# Nanobody swaps against a 4Fe-4S Wbl-type domain-containing protein

The target is a 4Fe-4S Wbl-type domain-containing protein from Cellulomonadaceae.

Target sequence: MSADRAEARRALLDLLDAHDTAGRPIPCRQDPDPAWTSDEPEDQAVAARLCARCPALDQCRAYGTAFPKECGVYGGETEFDRRKRARKAG

Starting nanobody: QVQLQESGGGLVQAGGSLRLSCAKSGRNFNINAWGWFRQAPGKEREFVAAIKWSSGSTNYADSVKGRFTILRDKGMNTAYLQMNSLEPEDTAVYYCAAPAMPVSDPNDYDFWGQGTQVTVSS

The predicted pose of the binder on its target:
């Protein structure tokens, strides 16, 4: 993990912790929907839609945009969404 | 807040067996994978084994395939590492770990236990 990515990831995780401590639940942490722990691509789309309620939605999406090689769902976007956007920009 | 605690380490003769346990406690938290890592003196921490929580799919470092087995017990919020045919080169502090972001490929482990010493004598 690069130093820049590690620093950005720590900042994101600290923000999630701050929301949780303040009583604002983080869906991917506490919501029991099995999509959060599934390996199936169609379940990633379900998880991405569930992100809409996250108090850190925008900051999480920005992390995924800044580090597009990240797998999984960040801020309501799947890794496929990010790869599509990168191809169109290029 | 998730807390991970390893147990089951100790001293064992070459060829022997140990079972490590890792208990998850604290706030309920979606974890998509559970991993074991180890660090020998003067070396970098290295991956040992991982299990995907929902599917039970496993992955092992080549150096431990066939000798180590990772297991999970969803009801007890516990993962295990069964270590058989232990060799002196398996001597290390063993850590359990889990990612803080449960929806992705778990190359990033954010929660770590304190570690348990495993010593294999010849």

All structures and outcomes here come from computer predictions of the interface, not from measurements.

## What does D to L at position 108 do to the nanobody?

The variant ranks worse than the starting design, which remains the baseline. In the binder's CDR3, leucine still rests against target R9 but gives up aspartate's salt bridge to target R5, and the pose shifts. That loss may outweigh removing a negative charge near target E70.

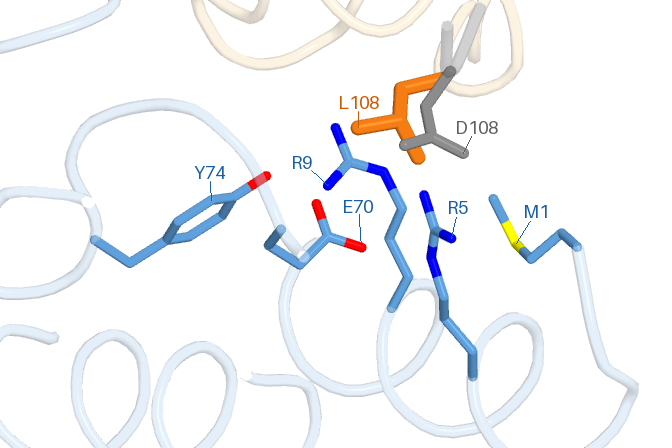
D to L at position 108, with the old side chain gray, the new one orange, and target residues including R5, R9 and E70 blue. Only one of the repeated predictions is pictured each time, with dashes for its possible hydrogen bonds; the discussion ignores those that don't recur across predictions.

## How does R to W at position 27 fare?

It ranks far worse. The binder's R27, in CDR1, forms a salt bridge with target D20, which a bulky, neutral tryptophan cannot do. The variant has no reliable pose, leaving it unclear whether charge or size is responsible.

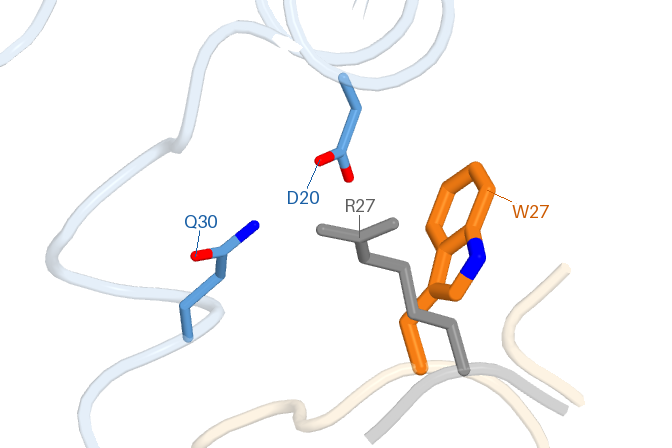
R to W at position 27, beside target D20 and Q30.

## What about N to R at position 28, F to G at 29, M to F at 101 and V to I at 103?

By the model, binding is far less likely, and no convincing pose emerges. In the baseline, binder M101 nestles against target L13, L16 and Y74, and binder F29 against target R29. A rigid ring at 101 may fit poorly, while glycine strips away the side chain at 29, but no swap is isolated.

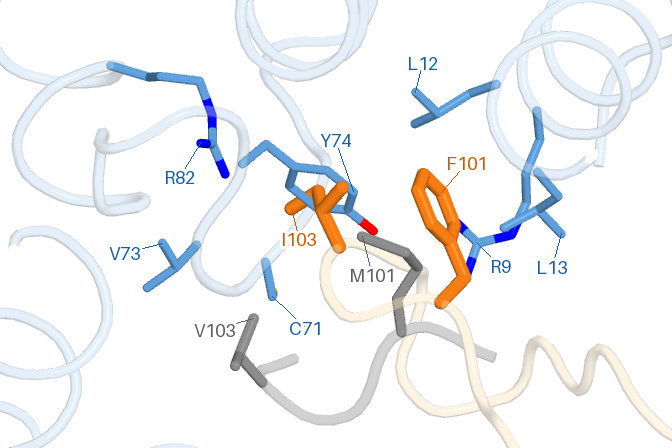
V to I at position 103 and M to F at 101, overlaid on the earlier pose near target L13, V73 and Y74.

## What happens with V to T at position 103?

This variant ranks better and becomes the baseline. Valine lay against target W36 and V73, whereas threonine, similar in size but bearing a hydroxyl, hydrogen-bonds to target R5. The pose shifts, and binder M101 gains contact with target R9 and L12. Both the polar bond and the repacking may contribute.

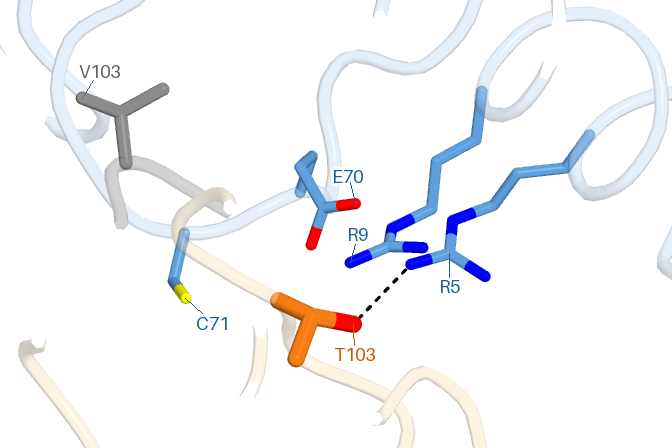
V to T at position 103 near target R5, E70 and C71, with the old binder overlaid on the new pose.

## How does N to I at position 30 compare?

The model finds it far less likely to bind. This CDR1 asparagine hydrogen-bonds to the target backbone at C28 and D31. Isoleucine touches target C28 and W36, but its hydrocarbon side chain cannot form those bonds, which probably explains the drop.

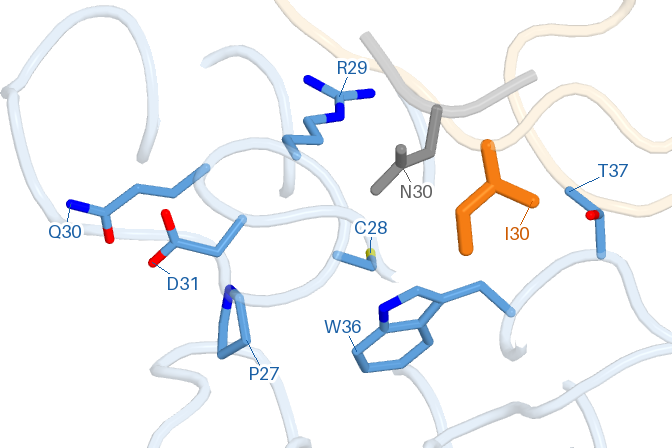
N to I at position 30, among target C28, R29, D31 and W36.

## What follows from N to T at position 30, A to T at 100, P to S at 102 and S to H at 104?

The combination ranks far worse and cannot be placed with confidence. It alters both binder N30, which grips the target backbone, and binder S104, which hydrogen-bonds to target E70. Disturbing CDR1 and CDR3 together may be too much.

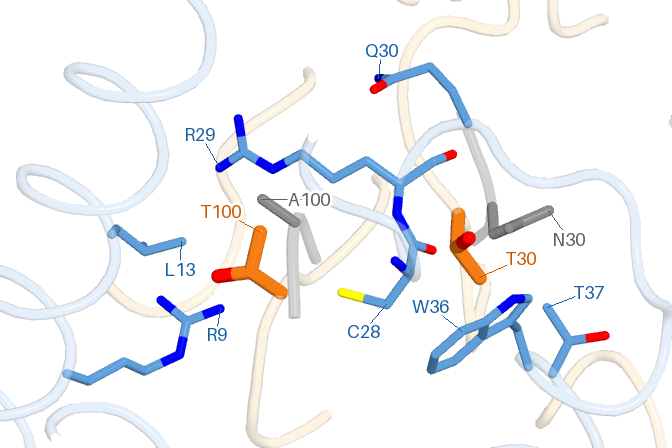
N to T at position 30 and A to T at 100, overlaid on the earlier pose near target L13, C28 and W36.

## What about R to H at position 27, S to H at 54, S to E at 104 and D to Y at 110?

Predicted binding becomes far less likely, with no dependable pose. The swaps remove the charges that pair binder R27 with target D20, and binder D110 with target R9 and R10. Glutamate at 104 could also repel target E70.

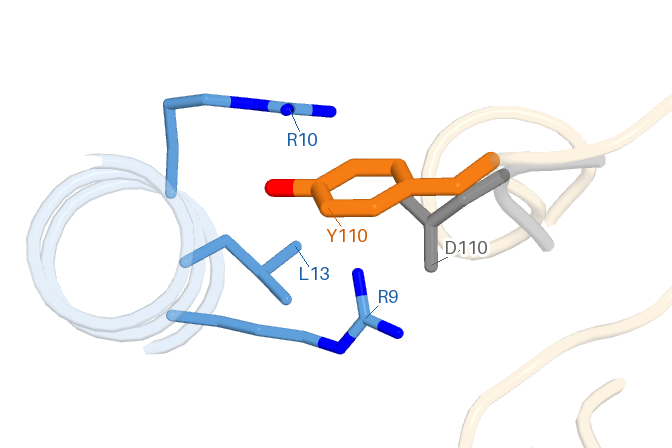
D to Y at position 110, overlaid on the earlier pose near target R9, R10 and L13.

## How do R to Q at position 27, S to R at 54, M to L at 101 and P to I at 102 fare?

They rank far worse, and the placement is uncertain. Binder M101 lies along the target helix at R9, L12, L13 and L16, while binder P102 meets target C71, G72 and Y74. Branched replacements may suit these surfaces poorly, though the other swaps could also matter.

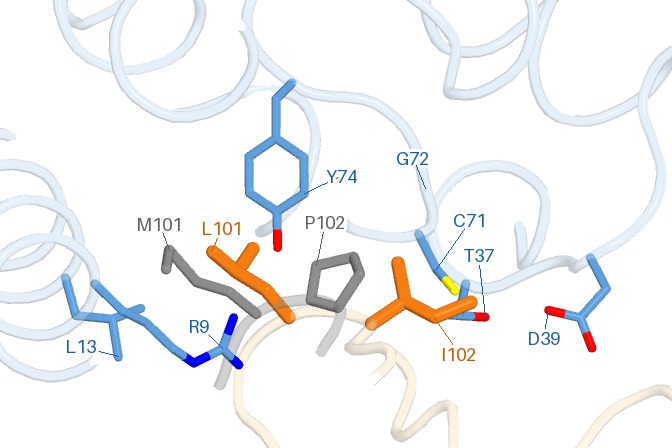
M to L at position 101 and P to I at 102, near target L13, G72 and Y74.

## What comes of W to L at position 53, P to R at 102, D to W at 108 and F to L at 111?

The model rates this variant more likely to bind, and all four swaps enter the baseline. Like proline, binder R102 touches target G72 and bonds through its backbone to target Y74. It also reaches target T37, hydrogen-bonds to the S38 backbone and forms a salt bridge with D39.

At position 108, tryptophan trades salt bridges with target R5 and R9 for packing across M1, A6 and R9, a broader surface than leucine covered. Binder positions 53 and 111 make no lasting contact, so 102 and 108 are the likelier contributors, though neither is isolated. The gain comes even though binder R27 loses its salt bridge to target D20.

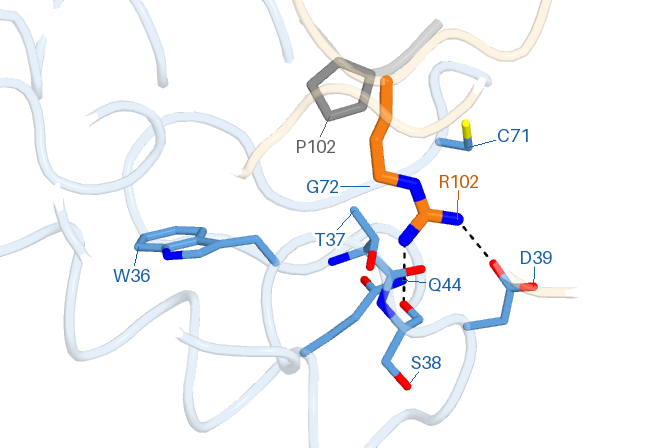
P to R at position 102, beside target T37, S38, D39 and G72.

## What about I to L at position 31, P to F at 99, R to S at 102 and S to V at 104?

This set ranks far worse and yields no trustworthy pose. Serine at 102 lacks the reach and charge to pair with target D39, and valine at 104 has no hydroxyl for target R5 and E70. Either loss could contribute.

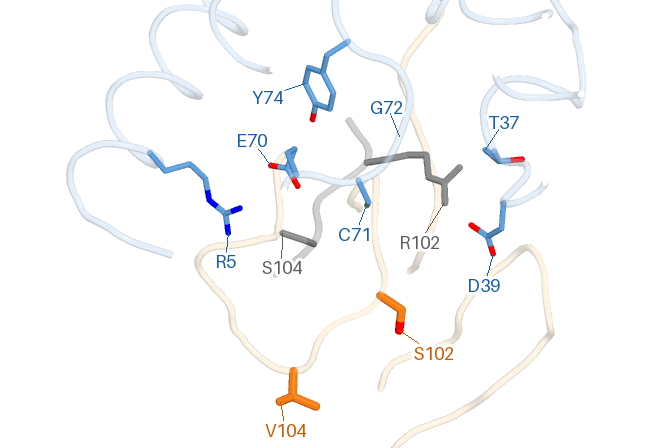
R to S at position 102 and S to V at 104, overlaid on the earlier pose near target R5, D39 and E70.

## What does S to Q at position 54 change?

The variant ranks worse. Both side chains at this CDR2 site only graze the target around T37 and D39, so local contacts do not explain the result. Farther away, binder F29 and N30 lose their backbone bonds to target C28.

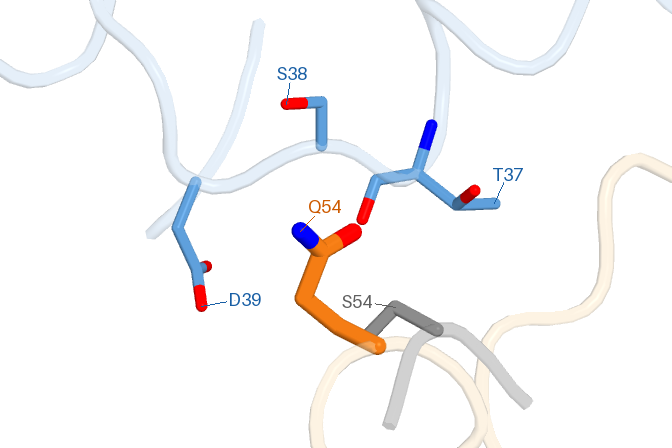
S to Q at position 54, near target T37, S38 and D39.

## How does N to P at position 28 fare?

It is less likely to bind, by the model. Binder N28 pairs backbone to backbone with target R29, whereas proline only brushes the target, and neighbouring binder F29 loses its bond to target C28. Proline, with its constrained ring and no backbone NH, probably disrupts this pairing.

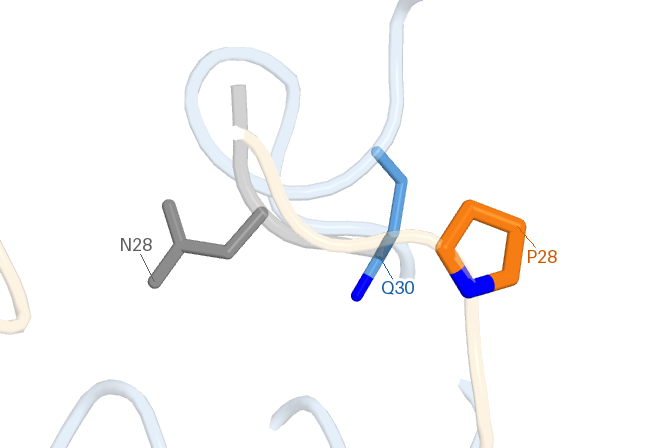
N to P at position 28 near target Q30, with the old binder overlaid on the new pose.

## What follows from F to W at position 29, R to K at 102, S to L at 104 and D to N at 105?

The ranking is far worse, and the model settles on no clear pose. Lysine retains the positive charge facing target D39 but may not reproduce arginine's hydrogen bonding. Leucine at 104 removes the hydroxyl that engages target R5 and E70, another plausible cause.

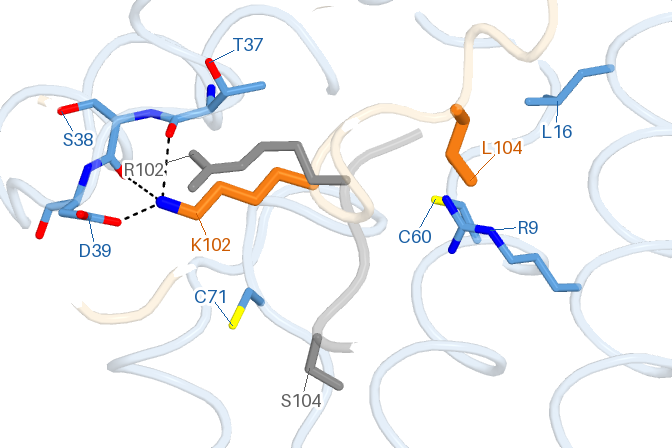
R to K at position 102 and S to L at 104, with target T37, S38, D39 and C71.

## What about F to N at position 29, N to E at 32, S to A at 54 and S to P at 104?

Binding looks far less likely to the model, which offers no firm placement. Binder F29 lies across target Q30, D31 and P32, a surface the smaller asparagine may not cover. Proline at 104 would also be expected to disrupt hydrogen bonding to target E70.

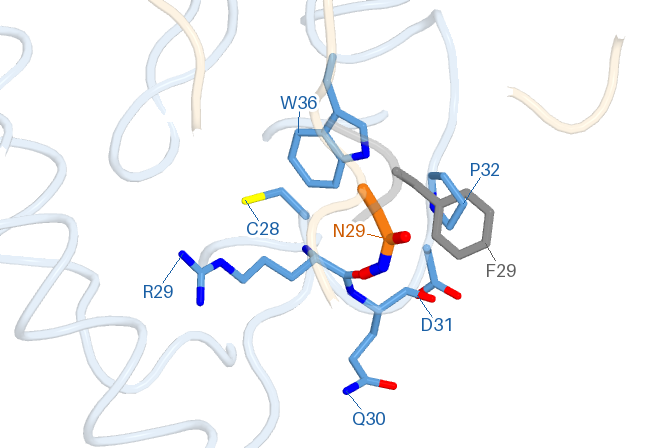
F to N at position 29, beside target Q30, D31 and P32.

## What happens with S to D at position 55?

The swap ranks worse. It adds a negative charge to CDR2, but neither residue touches the target consistently, so the contacts give no explanation.

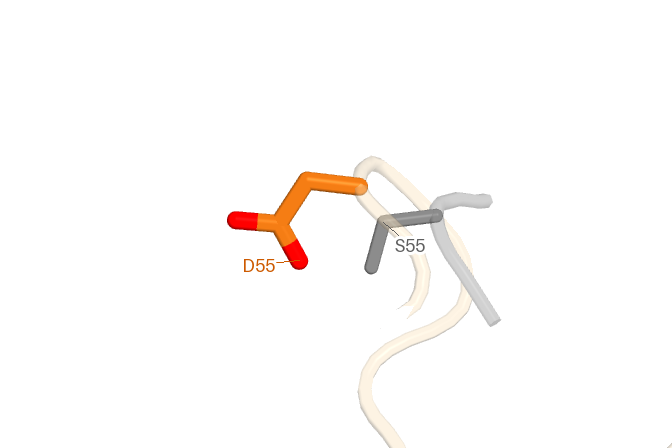
S to D at position 55, with no target residue close enough to draw.

## How do R to K at position 27, N to S at 28, F to Y at 29 and D to G at 105 compare?

Together they rank far worse. The pose moves, and binder positions 28 to 30 lose their backbone pairing with target C28 and R29. Lysine at 27 lets go of target Q30, and glycine at 105 of target M1. New contacts, such as binder S54 with target T37, apparently fail to compensate.

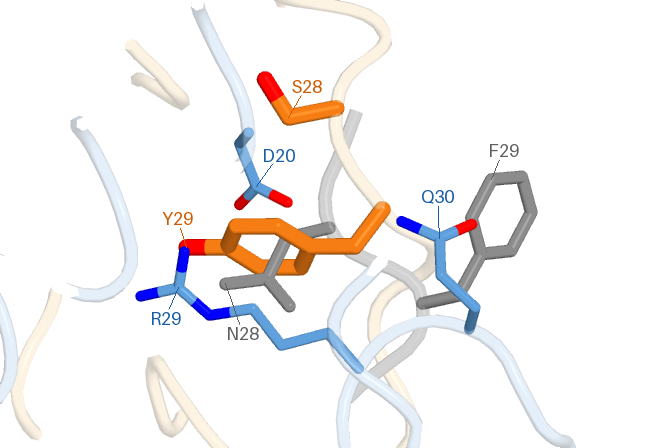
F to Y at position 29 and N to S at 28 near target D20, R29 and Q30, with the old binder overlaid on the new pose.

## What comes of I to L at position 31, R to L at 102, S to N at 104 and W to F at 108?

The model judges this variant far less likely to bind and cannot position it reliably. Leucine at 102 cannot form a salt bridge with target D39, asparagine may fit less neatly than serine beside target E70, and phenylalanine offers less surface than tryptophan. Their effects cannot be separated.

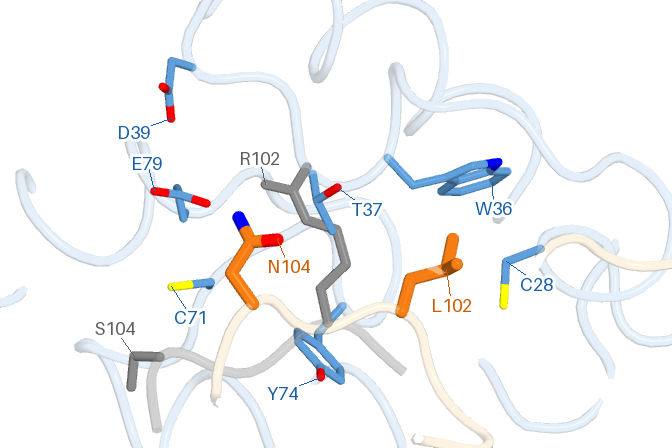
R to L at position 102 and S to N at 104, with target T37, D39 and Y74.

## What about F to S at position 29, N to F at 30, I to V at 31 and R to P at 102?

This variant ranks far worse, so the baseline stands. Proline returns to target C71 and G72 but lacks arginine's links to S38 and D39. Binder positions 29 and 30 still touch the target, yet no longer pair their backbone with it. Both losses may count.

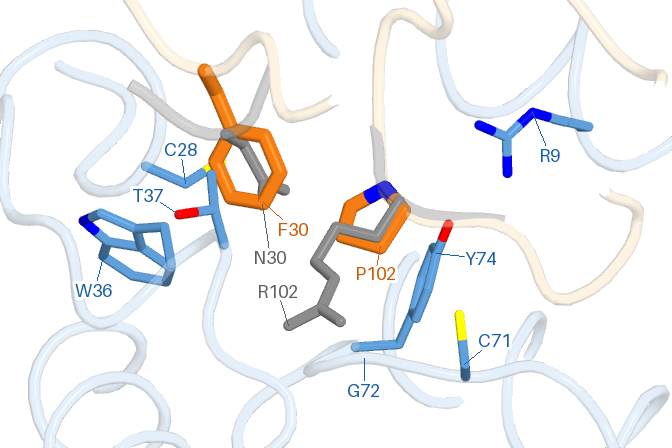
R to P at position 102 and N to F at 30, near target C28, W36, C71 and G72.

## The best design

The best design carries V to T at position 103, plus W to L at 53, P to R at 102, D to W at 108 and F to L at 111. It ranks far better than the start, and its predicted interface is confident.

Final nanobody: QVQLQESGGGLVQAGGSLRLSCAKSGRNFNINAWGWFRQAPGKEREFVAAIKLSSGSTNYADSVKGRFTILRDKGMNTAYLQMNSLEPEDTAVYYCAAPAMRTSDPNWYDLWGQGTQVTVSS

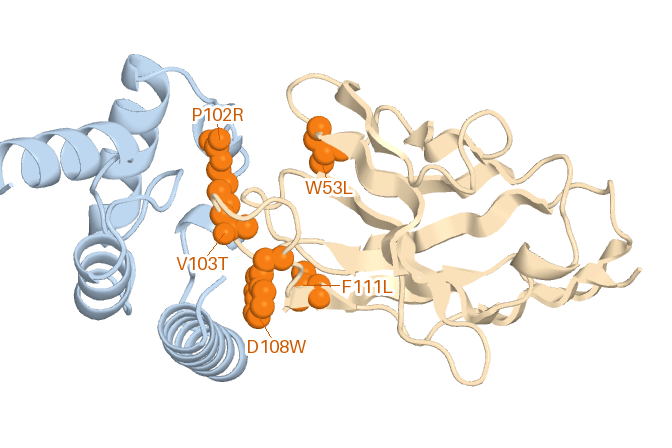
The whole final complex, with the target pale blue, the binder pale orange and the changed side chains as orange spheres.

## What this target wants from a binder

The predictions favor a CDR1 whose N28, F29 and N30 pair their backbone with target C28 and R29, with binder F29 also covering target Q30 to P32.

In CDR3, they favor flexible, hydrophobic M101 against target L13 and Y74, and long, positive R102 joining CDR2's K52 at target D39. Small hydroxyl side chains at binder positions 103 and 104 suit target E70 and R5. Binder W108 supplies a broad ring against target M1, A6 and R9, while binder D110 pairs with that arginine. Among the retained swaps, only threonine at 103 is shown to help alone.

The predictions argue against tryptophan at binder position 27, proline at 28, isoleucine at 30, glutamine at 54, aspartate at 55 and leucine at 108. They also suggest keeping binder M101, R102 and S104, since every variant replacing one ranks far worse, though always alongside other swaps.